Antibody Fv variants against a tail fiber protein

Target, the tail fiber protein (residues written without a prefix): MASILAPGNTAATSTDVVLAAGETATLGVYSAADGQLAGTMRFLVLMATPGADNVVADLTNHNRAVTVAGPGTFRVKRLASDGTAFGVFSEV

Starting Fv (heavy chain H: and light chain L:, each numbered sequentially): VH: EVQLVQSGAEVKKPGSSVKVSCKASGYNFTNSFIHWVRQAPGQGLEWIGEIVAYNGTTNYNQKFKDRATLTVDKSTSTAYMELSSLRSEDTAVYYCAREWLLGREAVNFDIWGQGTLVTVSS VL: DIQMTQSPSSVSASVGDRVTITCKASQGIGNGLAWYQQKPGKSPKLLIYAANKLASGVPSRFSDSGSGTDFTLTISSLQPEDFATYFCQQLYSASITFGGGTKVEIK

The predicted pose of the binder on its target:
């Protein structure tokens, strides 16, 4: 498990997760403290293509992790919020 | 060609509501946020709120949260802004603007609609 | 909310002049700043984002310097098409705010 976006509540985008064909990764949210995502705290899971980062999933309080499959480059965008600071992890 | 085309000018009475449309073309609508910004005559820009086109998540300027409603219709690639309980000070040009999802650096509002004049008069 | 204070409110200048416009945030915003140009009757046009990056198609005579709270838009040699109103914008916080605008007028 590796942090790809440090905990925070400002808008930010994670480092890239590059997957080859047949590889998978689980992308999820974490905090330094136990807490629920605020109603305004949202994360978008993006798959990069030329000229676009395509939204393939979102992460919320009720859906804290998703598994993505390669081939592809993935990143996660945190939307700004005034709630508990959350980051993003990856697990291969 | 990437563009946002807004509905036409409106004249409204105080206390009524207005709903402005913003139709996107030339790009994948769900891969963007739509922001709404207004400009009263001779004045600056005021952010009303934003909507995530993918899932309809909204975030409002606190000043407007009780009167503004942002929605999207993904099937028509159209965003809507409704403002209720209109007052004369709501007279303004209302713009929609795109935030495109690309890379790790934010691209701010790179494409704007042409604007919709809303006049509130008794 | 983060207040964006823009100065001057207007400036009179001639073609070829160097024009500077300042924008001050009420708290640190890192590089979460953009600049827009607006001509009468037109929608705003993005000039600069992430405090120092030119938007596509924007001439190199436009630049920004600064970070944190103090930012300056510079037009190195004013052209006839640059007479417009300029706005700064912060996108650091969830509640987006704009500066009051600076009108650049022909002298």
């Amino acid at each position: 498990m590796a942090s790809i976006l440090a905990p925070g509540n400002t808008a930010a985008t994670s480092t890239d997760v590059v997957l080859a064909a047949g590889e998978t990764a689980t992308l999820g949210v974490y905090s330094a403290a136990d807490g629920q995502l605020a109603g305004t705290m949202r994360f978008l899971v993006l798959m990069a293509t030329p000229g676009a980062d395509n939204v393939v999933a979102d992460l919320t309080n009720h859906n804290r992790a998703v598994t993505v499959a390669g081939p592809g480059t993935f990143r996660v965008k945190r939307l700004a919020s005034d709630g508990t600071a959350f980051g993003v992890f990856s697990e291969v | 060609e990437v563009q946002l085309v807004q509905s036409g000018a409106e004249v409204k009475k105080p206390g009524s509501s207005v709903k402005v449309s913003c139709k996107a073309s030339g790009y994948n609508f769900t891969n963007s946020f739509i922001h709404w910004v207004r400009q009263a005559p001779g004045q600056g820009l005021e952010w009303i709120g934003e909507i995530v086109a993918y899932n309809g998540t909204t975030n409002y300027n606190q000043k407007f949260k009780d009167r503004a409603t942002l929605t999207v219709d993904k099937s028509t690639s159209t965003a809507y802004m409704e403002l209720s309980s209109l007052r004369s000070e709501d007279t303004a040009v209302y713009y929609c603007a795109r935030e495109w999802l690309l890379g790790r650096e934010a691209v701010n509002f790179d494409i704007w609609g042409q604007g919709t004049l809303v006049t509130v008069s008794s | 909310d983060i207040q964006m204070t823009q100065s001057p409110s207007s400036v009179s200048a001639s073609v070829g002049d160097r024009v500077t416009i300042t924008c001050k945030a009420s708290q640190g915003i890192g590089n979460g700043l953009a600049w827009y140009q607006q001509k009468p009757g037109k929608s705003p046009k993005l000039l600069i984002y992430a405090a120092n990056k030119l938007a596509s198609g924007v001439p190199s005579r436009f630049s920004d310097s600064g970070s944190g709270t103090d930012f300056t838009l510079t037009i190195s040699s004013l052209q006839p098409e640059d007479f417009a109103t300029y706005f700064c914008q912060q996108l650091y916080s969830a509640s987006i705010t704009f500066g009051g605008g600076t009108k650049v007028e022909i002298k």

Every structure and effect on binding here is a prediction, presumably a reasonable guess, and none has been measured.

Q: The template, meaning the best design so far, is at this point the starting Fv. Its L:G32, in CDR-L1, has no steady contact with the target. Does the swap L:G32Y sacrifice predicted binding strength?

A: No, predicted strength is preserved. The tyrosine forms a hydrogen bond to the backbone of A11 in a target loop, and L:Y92 comes to rest against T10. These additions seem to count for little in this setting, and the swap is not kept.

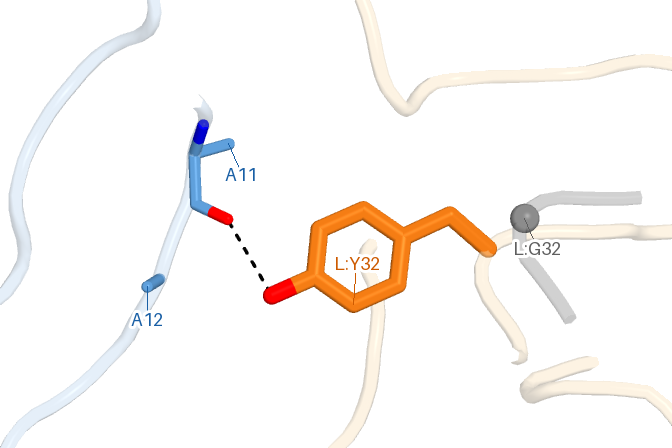
L:G32Y near target A11 and A12, with the old residue in gray, the new side chain in orange and the target's residues in blue. Throughout, dashed lines are the polar contacts of just the one model drawn; a bond that most other predictions lack is treated as absent in the text.

Q: H:L102, in CDR-H3, lies against the target's G51 and A52. What happens to predicted binding if we go with H:L102R?

A: It gets weaker, so the template keeps its leucine. The model cannot place this design with confidence, which leaves no new contacts to interpret. One plausible reason is that glycine and alanine offer a surface suited to a nonpolar side chain, with no charge to balance an arginine.

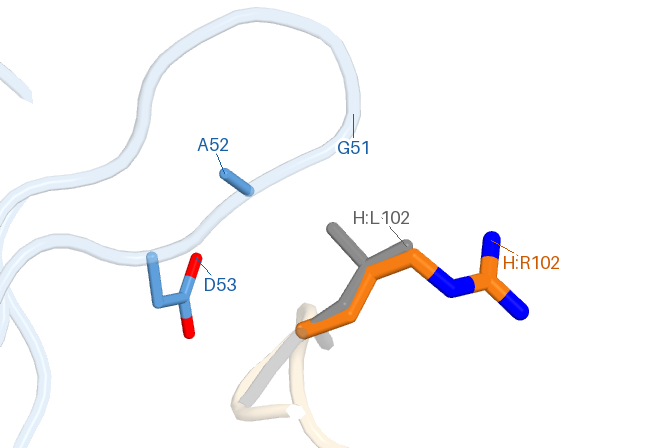
H:L102R with target G51, A52 and D53.

Q: H:F33, in CDR-H1, presses against L44 and K77 on the target's strands and L79 in a loop. In your view, does H:F33L make the modelled binder stick better?

A: Yes, predicted binding improves greatly, and this design becomes the template. The leucine keeps only the contact with L79. Elsewhere, H:E50 gains a salt bridge with R42, H:Y54 a hydrogen bond to the backbone of V56, and L:Y92 a contact with T10. Meanwhile H:W100 lets go of G51 and A52, and H:L101 loses its backbone hydrogen bond with D53. Since the smaller residue touches less yet does better, the rigid ring may have kept the neighboring loops from settling onto the target.

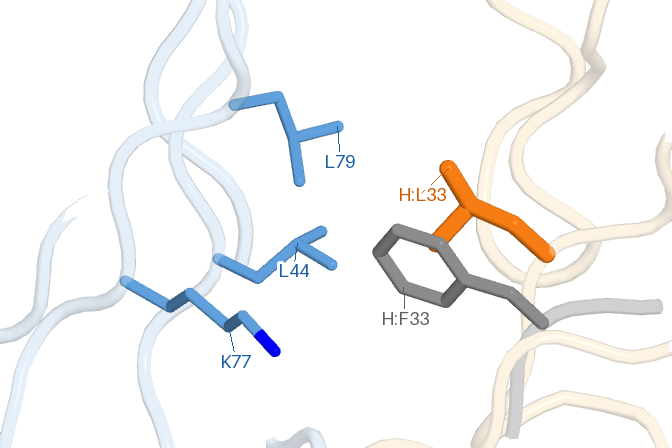
H:F33L with target L44, K77 and L79.

Q: In the template carrying H:F33L, L:G32 still makes no lasting contact. True or false: the L:G32Y variant is predicted to bind less tightly than this template does.

A: False; it is predicted to bind more tightly, and the template becomes H:F33L + L:G32Y. The tyrosine again hydrogen-bonds to the backbone of A11, and now also packs against that residue. H:W100 regains G51 and A52, and H:L101 its backbone bond with D53, while H:Y54 loses its bond to V56. The same swap is neutral with phenylalanine at H:33, so the leucine probably allows a fit in which the tyrosine is useful. A swap's value can depend on the rest of the interface.

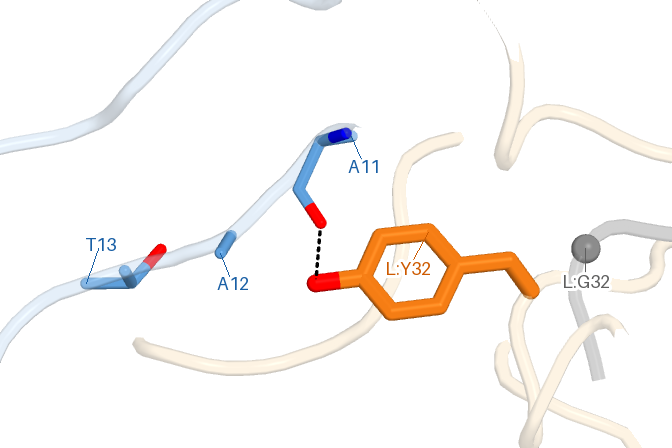
L:G32Y with target A11, A12 and T13.

Q: H:T58, in CDR-H2, only grazes R42. Does H:T58D give up any predicted binding strength?

A: No, computed strength holds, and the template is unchanged. H:N59 now leans on R42, but the aspartate itself stays at the fringe of the arginine and forms no salt bridge. An opposite charge nearby is apparently not enough without suitable geometry.

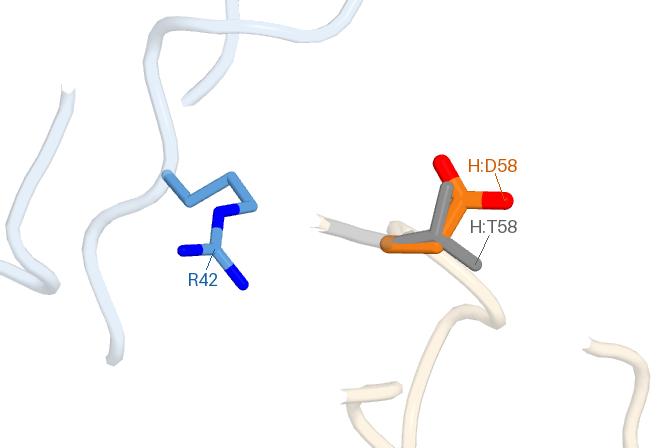
H:T58D with target R42.

Q: H:T58 thus remains, in glancing contact with R42. What becomes of predicted binding with H:T58S?

A: Nothing really; it is roughly unchanged, and the threonine stays. Serine skims R42 just as lightly. With threonine, aspartate and serine all faring alike, this side chain seems to contribute little.

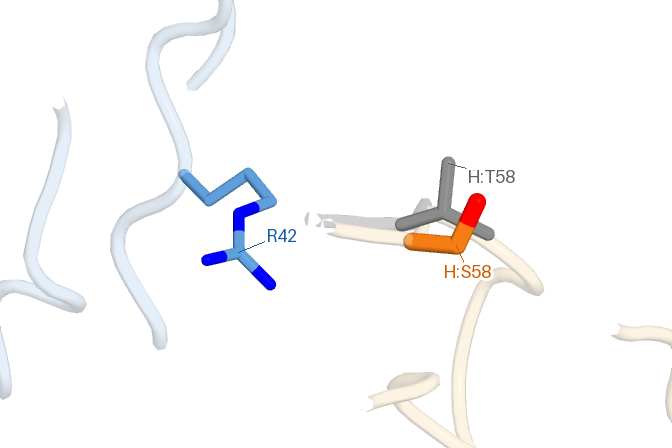
H:T58S with target R42.

Q: H:L101, in CDR-H3, sits against L44 and K77, and its backbone hydrogen-bonds to that of D53. Would you expect H:L101Y to make the binder stick better?

A: No, it makes predicted binding worse and is dropped. The tyrosine keeps the leucine's contacts and also reaches L46 and V55, while H:N31 engages N54 and H:Y54 bonds to the backbone of V56. However, H:W100 loses its hydrogen bond to G51, and H:R104 loses its salt bridge with D16, along with its closeness to the like-charged R75. The polar hydroxyl may be poorly accommodated in this largely nonpolar patch, unsettling CDR-H3. Touching more of the target does not guarantee a better design.

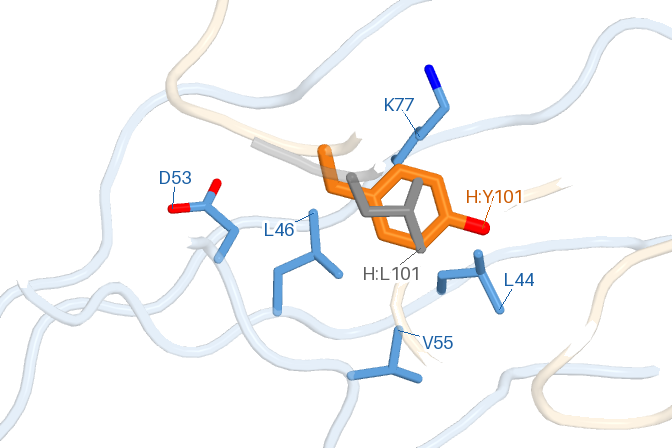
H:L101Y with target L44, L46, D53, V55 and K77.

Q: H:T30, in CDR-H1, just brushes V55. True or false: the H:T30S variant is expected to bind less tightly than the template.

A: False; expected binding is roughly equal, and the swap is not kept. Serine is as marginal to V55 as threonine is, so the missing methyl group probably does little at the interface.

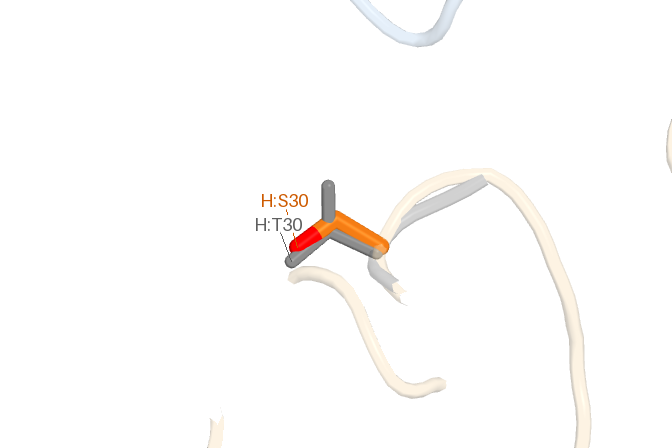
H:T30S, with no target residue close enough to be drawn.

Q: H:R104, in CDR-H3, forms a salt bridge with D16 and a hydrogen bond to the backbone of S14. It also lies against R75, which shares its positive charge. Does H:R104T sacrifice predicted binding strength?

A: No, predicted strength is preserved, and the template stays as it is. Threonine retains only the packing against R75. Losing the favorable polar contacts may be offset by relief from charge repulsion.

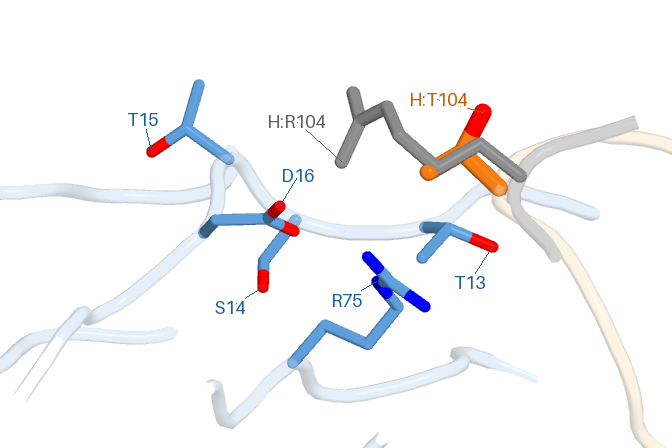
H:R104T with target T13, S14, T15, D16 and R75.

Q: H:E50, in CDR-H2, makes a salt bridge with R42. What happens to modelled binding if we choose H:E50D?

A: It hardly moves, and the glutamate is retained. The shorter aspartate still pairs with R42, and the backbone of H:T57 gains a hydrogen bond to that arginine. Either acid seems able to do the job.

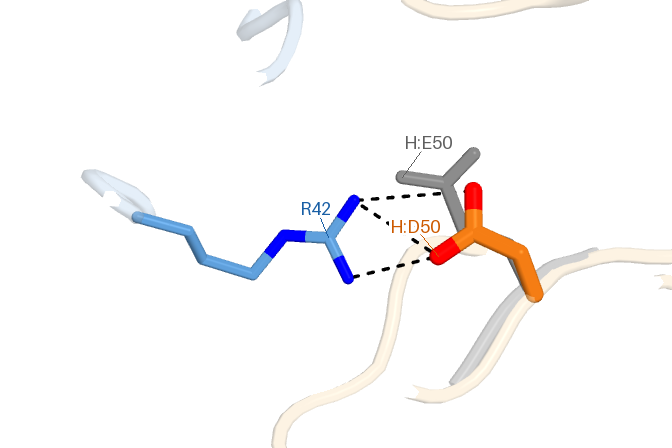
H:E50D with target R42.

Q: H:N28, in CDR-H1, has no consistent partner on the target. What is your view: does H:N28S give a better predicted grip?

A: No, predicted binding stays roughly where it was, and the swap is set aside. Serine finds no regular partner either, which likely explains the lack of effect.

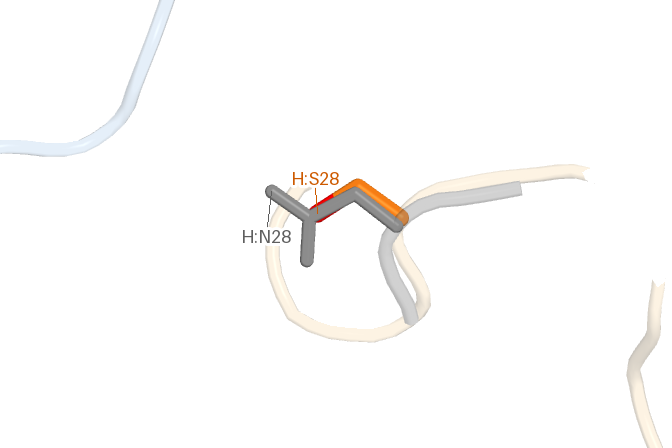
H:N28S, with no target residue near enough to be shown.

Q: H:L101 still rests on L44 and K77, with its backbone bonded to that of D53. True or false: the H:L101F variant is computed to bind less tightly than the template.

A: False; computed binding is about equal, and the leucine stays. Like tyrosine, phenylalanine keeps these contacts and adds L46 and V55. H:R104 again loses its salt bridge with D16 and its charge proximity to R75, this time gaining contact with T15. Because both rings cost that salt bridge and only tyrosine does worse, the hydroxyl is a likelier cause of tyrosine's penalty than ring size or the lost bridge.

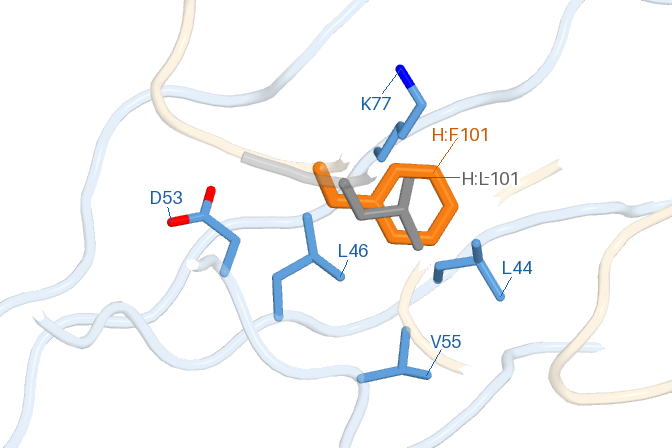
H:L101F with target L44, L46, D53, V55 and K77.

Q: H:T57, in CDR-H2, lies against R42. Does H:T57D cost any predicted binding strength?

A: No, predicted strength improves, and the template becomes H:F33L + H:T57D + L:G32Y. The aspartate forms a salt bridge with R42, joining H:E50. Farther off, H:N28 and H:N31 gain hydrogen bonds to N54, while H:N31 loses its bond to the backbone of D53 and H:W100 releases G51 and A52. The new charge pair is the likeliest source of the gain. Placement seems to matter, since aspartate at neighboring H:58 makes no such bridge and brings no benefit.

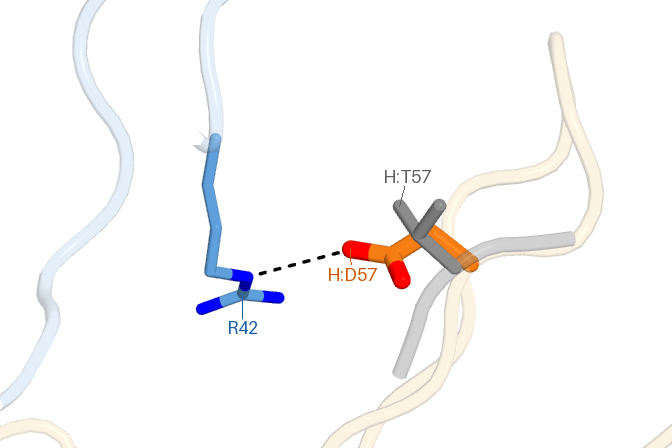
H:T57D with target R42.

Q: In this template, H:N28 hydrogen-bonds to N54. What happens to predicted binding if we go with H:N28V?

A: Very little, and the asparagine is kept. Valine's side chain cannot make the hydrogen bond and only skims N54, while H:N59 comes up against R42. The bond from H:N28 is probably worth little, perhaps because water can replace it.

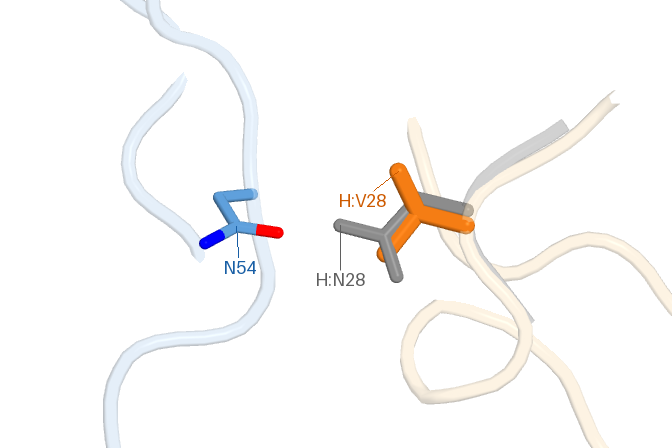
H:N28V with target N54.

Q: H:N59, in CDR-H2, has only faint contact with R42 in the template. Would you say H:N59K makes the modelled binder hold on better?

A: No, modelled binding stays about where it was, and the swap is not adopted. The lysine forms a salt bridge with D82 and lies along R42. Attraction to the aspartate may be cancelled by the cost of holding a flexible, positive side chain beside an arginine.

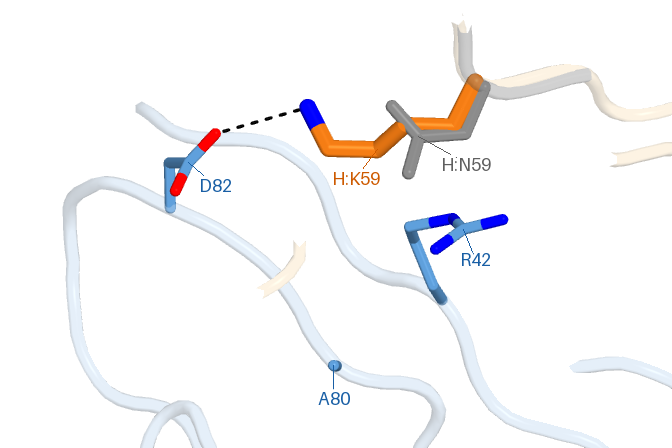
H:N59K with target R42, A80 and D82.

The best design overall is H:F33L + H:T57D + L:G32Y. It is predicted to bind far better than the starting Fv, and its interface is modelled with confidence.

Its sequence is: VH: EVQLVQSGAEVKKPGSSVKVSCKASGYNFTNSLIHWVRQAPGQGLEWIGEIVAYNGDTNYNQKFKDRATLTVDKSTSTAYMELSSLRSEDTAVYYCAREWLLGREAVNFDIWGQGTLVTVSS VL: DIQMTQSPSSVSASVGDRVTITCKASQGIGNYLAWYQQKPGKSPKLLIYAANKLASGVPSRFSDSGSGTDFTLTISSLQPEDFATYFCQQLYSASITFGGGTKVEIK

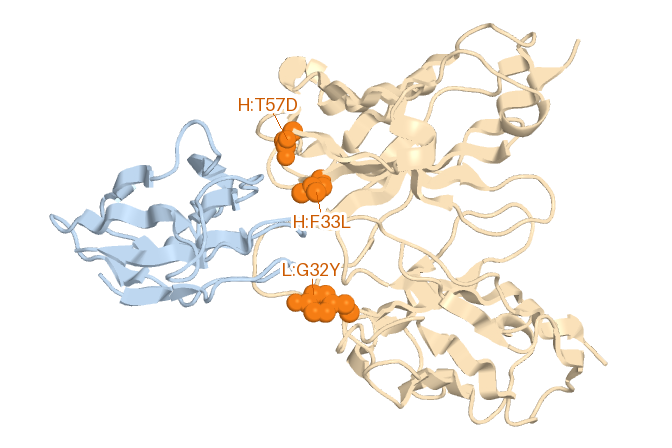
The whole final complex, with the target in pale blue, the binder in pale orange and the side chains that differ from the start as orange spheres.

Against the target's L44 and L79, the predictions favor moderately sized nonpolar side chains. Leucine at H:33 meets L79 and does far better than phenylalanine, while H:V52 and H:L101 cover L44. Phenylalanine is tolerated at H:101 but offers no advantage. Along the strand from N54 to D58, the best design uses an aromatic H:Y54 for packing and the asparagines H:N31 and H:N55 for hydrogen bonds, although no swap tests these positions or H:V52.

Around R42, the predictions favor acids placed to form salt bridges: aspartate at H:57, and an acid at H:50, where glutamate and aspartate fare alike. At the loop bearing T10 and A11, they favor tyrosine at L:32, which both packs and hydrogen-bonds, though its benefit appears only once H:33 is leucine.

The choices to avoid are phenylalanine at H:33, tyrosine at H:101 and arginine in place of leucine at H:102. The swaps tried at H:28, H:30, H:58, H:59 and H:104 leave predicted binding about the same, even when they add or remove a hydrogen bond or salt bridge, so these positions appear to allow some freedom.